An exposed protein surface that mixes charged groups with small nonpolar patches poses a chemical problem: a binder has to cover the patches while compensating every polar group it takes away from water. The surface here belongs to an Asp23/Gls24 family envelope stress response protein from a Tissierellia bacterium, and the binder is a nanobody. All structures and binding effects described are predicted by computation, not measured in a laboratory.

Target sequence: MSIELNNKYGSIVISPEIIAEVAMKATTQCYGVIGLTAKPAKSFAGLLKPIKGVGVIDSPDGITLDLYVIIQYGVNMVAVAENIMDSVRFQIEHQLSLPVRDVNVHIEQVRVSQ

Starting nanobody: EVQLVESGGGLVQAGGSLRLSCAASGFLSDDSVTTWYRQAPGKEREWVAAIWRNGITRYADSVKGRFTISRDNSKNTVYLQMNSLKPEDTAVYYCNVRQRVGRWTSADYWGQGTQVTVSS

Folding the sequences together gives this model.
């Protein structure tokens, strides 16, 4: 439910909703991304989905993010996915100081125009 | 390459204490995370405690208040102080380091484990 981090002063408790919001904002600001899909296709044990299109899996050595994206037609989709991975990892690690195990980008839709 | 050597395991009576060590050789990046896992016979491996390079620690509920993870950066060594040991703490304890080794690639390094046996 919540991610608890301990230091010598006490604990910091981070909700999955915050992690998902940072990831969502980083994703939607990437070139070539139209948005996140309203319905992720699947879930499995340990997966938290506090925002549609963003899955969060917590592990003691880091978090895993699953992002379900809508990509603009005509762009290099692999390059866009790689930029999403870089941007999301940077923002999570920089804003929350959380290690990121993986950022998985699922290209769910391609939109020809707005 | 990173190599990990666990030590400090042994036989101890319930209520006793042990201190495990995980000595790392090789390069540890600033993003590395060291995690202690344990595996009892017939059970799946489970995490116990983790420490990040910045000193943040995490604990499994079953060990909170009894176990303390710490790091000595000058020796590249992570410790697990285990107090108030119970028979259910009996397991092989493994040290793991996970760190980024490429732009999108991380590596996991594992020690060979150290046995902890808690007798009633």

Numbering runs sequentially along each chain rather than following an antibody scheme. At the outset, the nanobody's CDR1, CDR2 and nearby framework meet the target's strand around L5 and its loop at P60 and D61. CDR3 reaches the target's R101 and D102 and the helix running from E82 to E93. Each candidate carries swaps in the nanobody and is compared with the parent, the best design so far.

The first candidate combines I56L in CDR2 with R98I in CDR3, and in the model it appears to impair binding. Leucine touches the target's L5 just as isoleucine does. Position 98 changes more: arginine forms a salt bridge with the target's D102 and a hydrogen bond to the backbone of its R101, whereas isoleucine only rests against its D61. Losing those polar links is the likelier cost, and the starting design remains the parent.

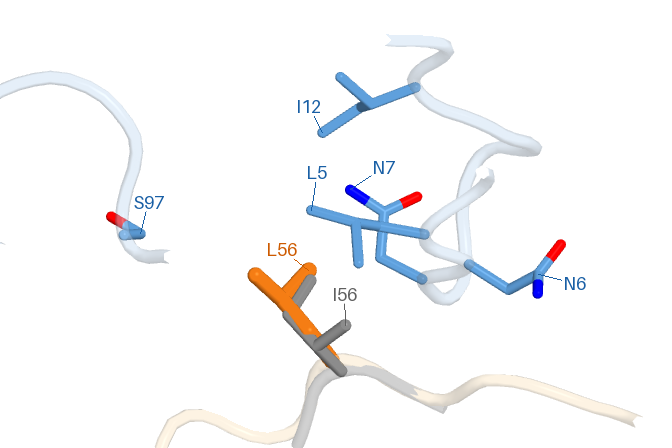
The I56L swap near the target's L5, N6 and I12, with the old side chain gray, the new one orange and target residues blue. The close-ups each come from a single predicted structure, whose polar contacts are dashed; the description keeps to bonds found in a majority of the models.

Against the target, T35H in CDR1 with R100Y in CDR3 makes for a far worse predicted binder. In the parent, T35 lies against the target's P60, and R100 pairs with its E93. The candidate has no reliable docked arrangement, so crowding by histidine and loss of the charge pair are only possibilities. Neither swap is kept.

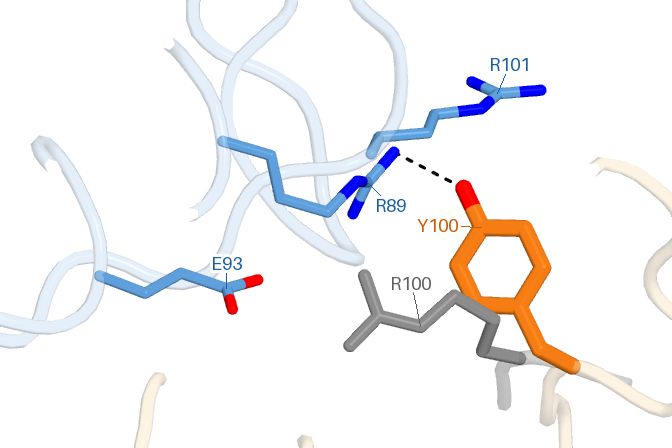
R100Y beside the target's R89, E93 and R101.

With T35V and the CDR2 swap R58K introduced, predicted affinity rises. Valine replaces threonine's hydroxyl with a methyl and contacts the target's D61 instead of P60, while the binder's W52 also gains D61. Lysine gives up a hydrogen bond to the target's E4 backbone but keeps the salt bridge to D58, the bond to the S59 backbone and the packing on L5 and P60. The loops may settle better this way, though neither swap is tested alone. This candidate becomes the parent.

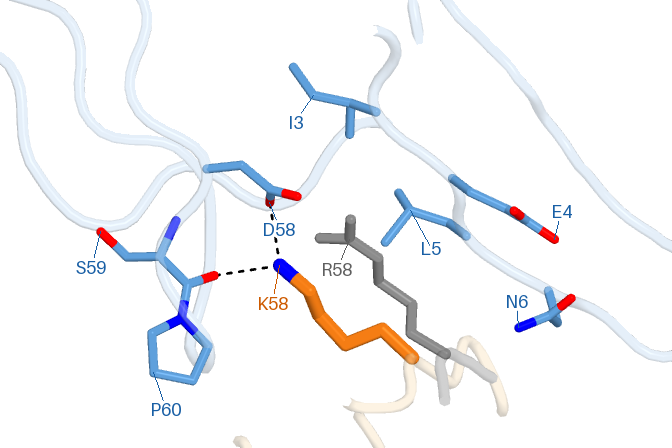
R58K among the target's E4, L5, D58, S59 and P60.

From what the model says, I56L with T57D, both in CDR2, likely enhances binding. Leucine, which branches farther from the backbone than isoleucine, now spans the target's L5 and P99. Aspartate preserves the backbone hydrogen bonding to the target's N6 and adds a side-chain bond, as suits a short acceptor beside an amide. Either gain could matter, and both swaps carry forward.

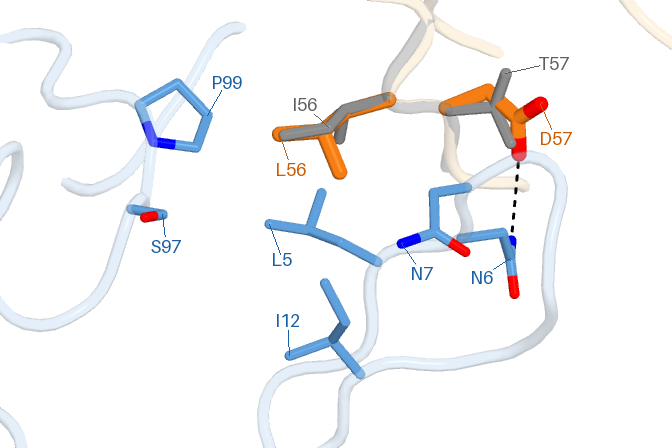
I56L and T57D near the target's L5, N6, N7 and P99.

Our model suggests that Y59F in CDR2 with W104H in CDR3 improves recognition of the target. Position 59 only grazes the target's N6, with or without its hydroxyl. The smaller histidine stays against the target's E82 and M85 but releases D86, and the binder's R103 gains a salt bridge to E82 and a hydrogen bond to N83. A smaller ring may let that arginine engage the acidic helix more fully. Both swaps enter the parent.

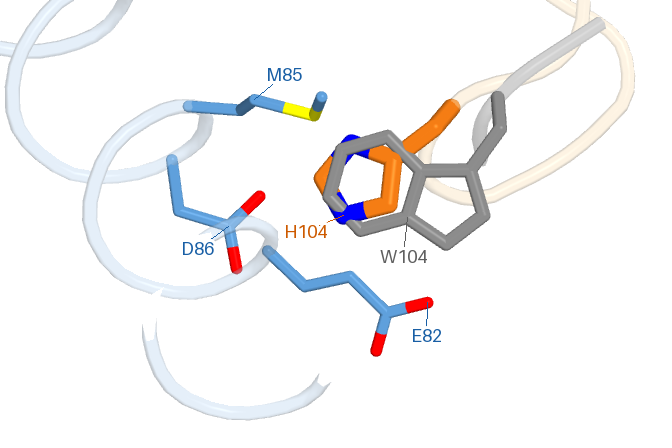
W104H against the target's E82, M85 and D86.

K58R with the CDR3 swap S106A leaves predicted binding essentially unchanged. Arginine recovers the bond to the target's E4 backbone and retains lysine's contacts, while neither residue at 106 touches the target consistently. Either basic side chain seems to serve at 58, hinting that the earlier gain owes more to T35V. The parent stays.

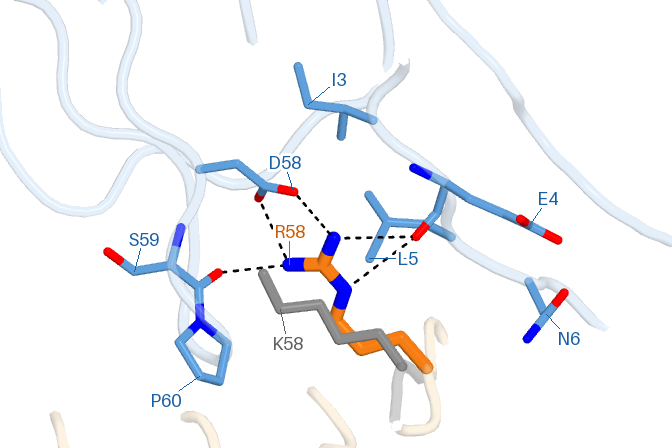
K58R beside the target's E4, L5, D58, S59 and P60.

What is modeled next is L56I with H104L, and the pair appears to weaken binding. Isoleucine holds the target's L5 but loses P99. Leucine at 104 touches the same E82 and M85 as histidine, though it offers no polar group beside the carboxylate. Either the shorter reach or the lost polarity could be responsible, and both swaps are dropped.

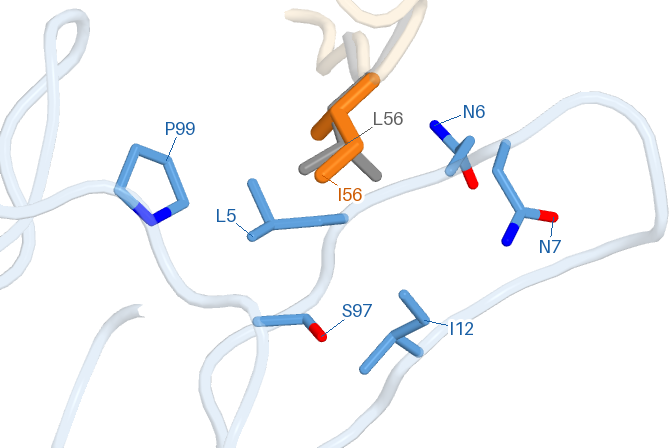
L56I near the target's L5, I12 and P99.

The CDR2 swaps W52R and G55N make for a much poorer binder in the prediction. Tryptophan's broad ring covers the target's L5, D61, G62 and P99, of which arginine retains only P99. Position 55 remains marginal, although replacing glycine may strain the turn. Loss of the aromatic surface plausibly dominates, despite new contacts from the binder's V33 and V35 to the target's prolines. The parent is retained.

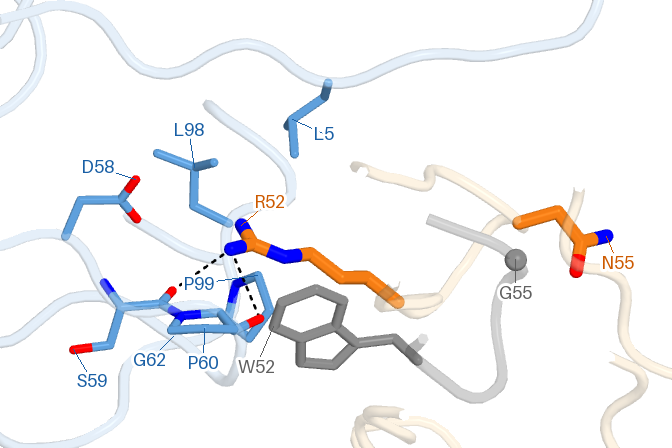
W52R and G55N, with the target's L5, P60, G62 and P99.

With D57Y and R100K in place, computed affinity holds about steady. Tyrosine keeps all the backbone bonding to the target's N6 and trades the side-chain bond for packing on N6 and N7. Lysine stops packing on the target's R89 but remains near its like charge. Both exchanges seem tolerable, unless their effects cancel, and neither is adopted.

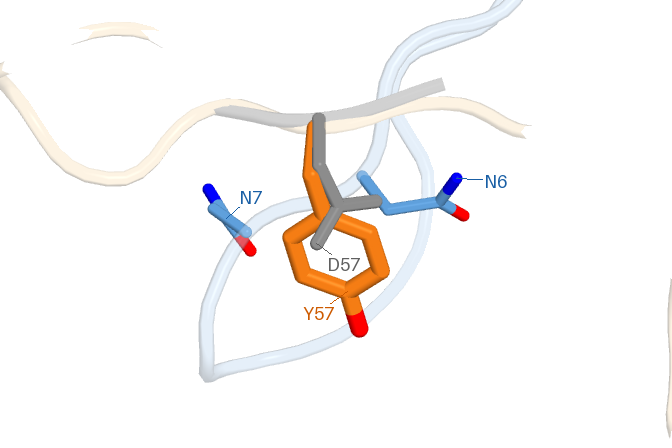
D57Y alongside the target's N6 and N7.

According to the model, D57E with R98L likely diminishes binding. Glutamate has aspartate's charge on a longer chain, yet keeps only the backbone-to-backbone link with the target's N6. The parent's R98 now bridges the target's D61 and D102, and leucine merely touches D61. Both positions shed polar contacts, so both may contribute. The parent stands.

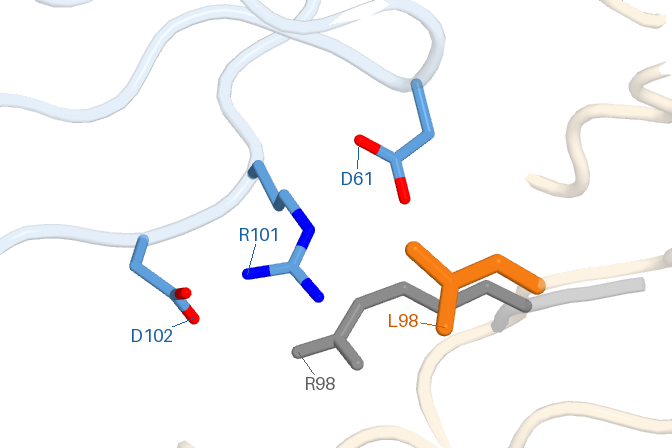
R98L near the target's D61, R101 and D102.

The model suggests that K58R with R98Y severely hinders recognition. Tyrosine packs on the target's D61 and R101 and bonds to the R101 backbone, but cannot form salt bridges. Arginine at 58 keeps the target's D58 while losing P60, and the binder's W52 and R103 lose D61 and N83 respectively. Since K58R appears harmless earlier, the missing charge at 98 is the stronger suspect. The candidate is set aside.

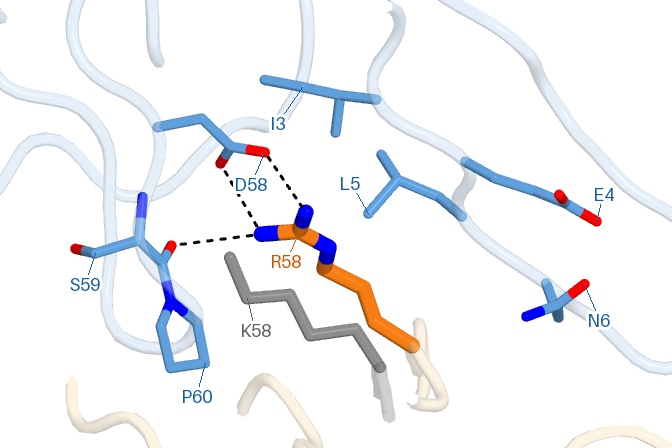
K58R with the target's L5, D58, S59 and P60.

V35D with D57M weakens predicted binding. Aspartate at 35 puts a negative charge next to the target's D61, where valine provides neutral packing. Methionine lies along the target's N6 and N7 but, like glutamate, retains only the backbone-to-backbone bond. Repulsion and thinner hydrogen bonding are both reasonable explanations, and the parent is unchanged.

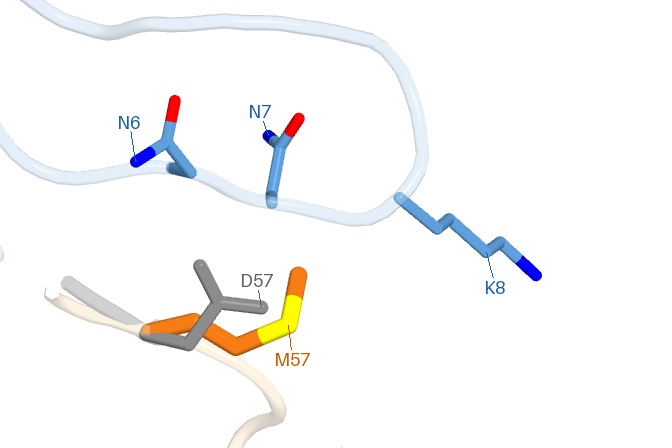
D57M beside the target's N6, N7 and K8.

Modeled together, V33P in CDR1 and R103K in CDR3 appear to impair binding. Proline touches the target's D61 as valine does. Lysine preserves the positive charge but makes no lasting contact, whereas arginine engages the target's E82, N83 and D86. The reach and multiple donors of the guanidinium group probably matter here, although proline could also disturb its loop. Neither swap is kept.

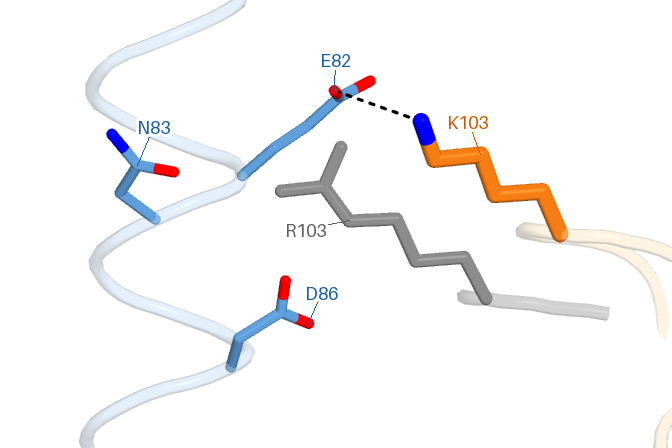
R103K near the target's E82, N83 and D86.

Against this target, A50V with K58V, both in CDR2, gives a far weaker predicted binder. The parent's A50 only brushes the target's P60, while K58 packs there and pairs with its D58. Valine cannot replace that salt bridge and may be too bulky at 50, but no dependable pose emerges to distinguish these causes. The parent remains.

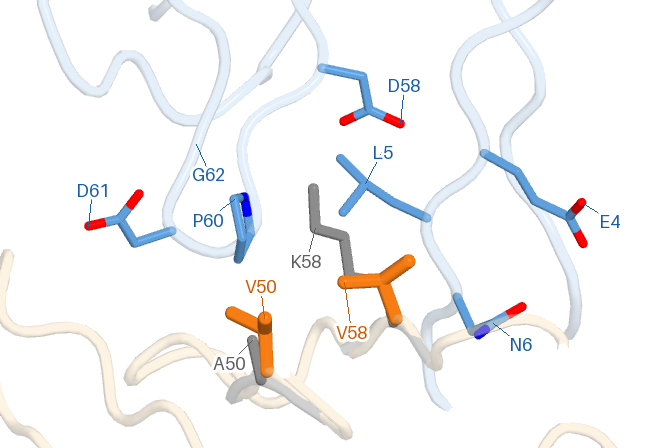
K58V and A50V laid onto the earlier design's pose, near the target's L5, D58, P60 and D61.

With L56A and R103V introduced, predicted affinity falls sharply. The parent's L56 covers the target's L5 and P99, and its R103 holds the acidic helix. Shortening both presumably loosens separate parts of the interface at once, although the model cannot place this candidate with confidence. It is discarded.

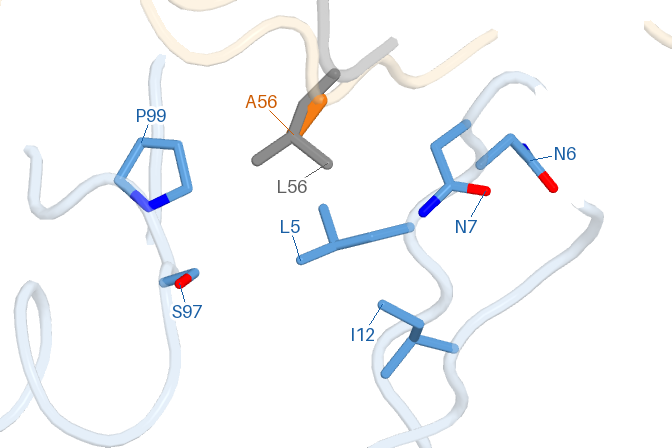
L56A near the target's L5, I12 and P99.

From the model, R98T with R100K likely diminishes binding greatly. Threonine scarcely reaches the target's D61 and forfeits the salt bridges to D61 and D102. Lysine at 100 gains a salt bridge to the target's E93, evidently too little to compensate. R100K also occurs in a neutral candidate, which again points to position 98. The parent is kept.

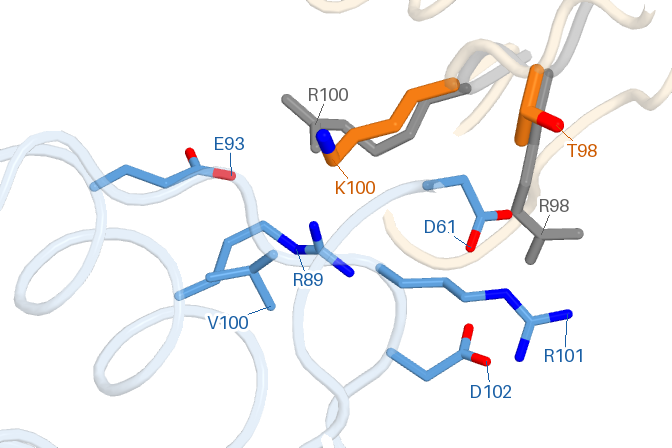
R98T and R100K among the target's D61, R89, E93, R101 and D102.

Our model suggests that V35Y with D57E strongly hinders recognition. In the parent, V35 sits against the target's D61 and D57 bonds to its N6, but the candidate yields no trustworthy pose. The same happens with histidine at 35, while an earlier D57E candidate still docks, so a ring at 35 may simply not fit. These swaps are not carried forward.

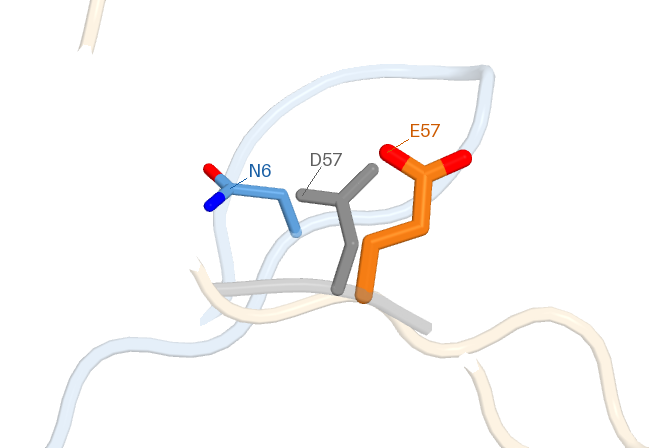
D57E next to the target's N6.

The best design overall carries T35V, I56L, T57D, R58K, Y59F and W104H. It is predicted to bind far better than the starting nanobody, with a confidently modeled interface.

Final nanobody: EVQLVESGGGLVQAGGSLRLSCAASGFLSDDSVTVWYRQAPGKEREWVAAIWRNGLDKFADSVKGRFTISRDNSKNTVYLQMNSLKPEDTAVYYCNVRQRVGRHTSADYWGQGTQVTVSS

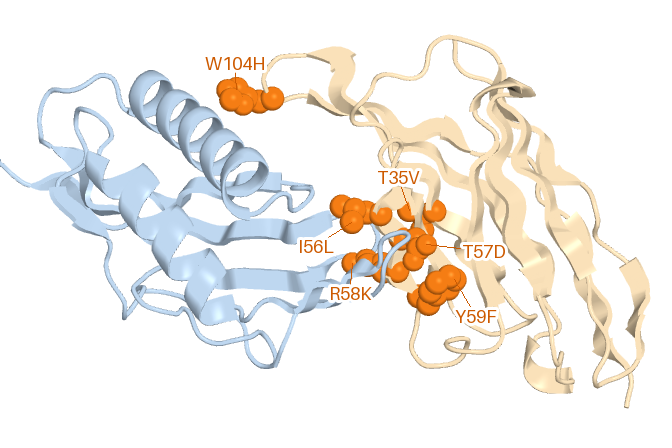
The final complex, with the target pale blue, the binder pale orange and side chains that differ from the start as orange spheres.

The predictions favor a binder that covers the target's nonpolar patch and meets its carboxylates with well-placed positive charges. The target's L5 and P99 are best served by the binder's W52 and L56, with W47 against its P60 and a small, neutral valine at 35 beside its D61. The target's D58 accepts lysine or arginine at 58. Its D61 and D102 call for arginine at 98, and its E82, N83 and D86 for arginine at 103, with the compact H104 alongside. At 57, aspartate and tyrosine both appear suitable, and both preserve the full backbone bonding to the target's N6.

The predictions disfavor rings or negative charge at 35, arginine in place of W52, a short side chain at 56, glutamate or methionine at 57, uncharged residues at 58 or 98, and lysine or valine at 103. Because every swap arrives with a partner, these preferences are inferences, best supported at position 98, where every candidate lacking the arginine is predicted to bind worse.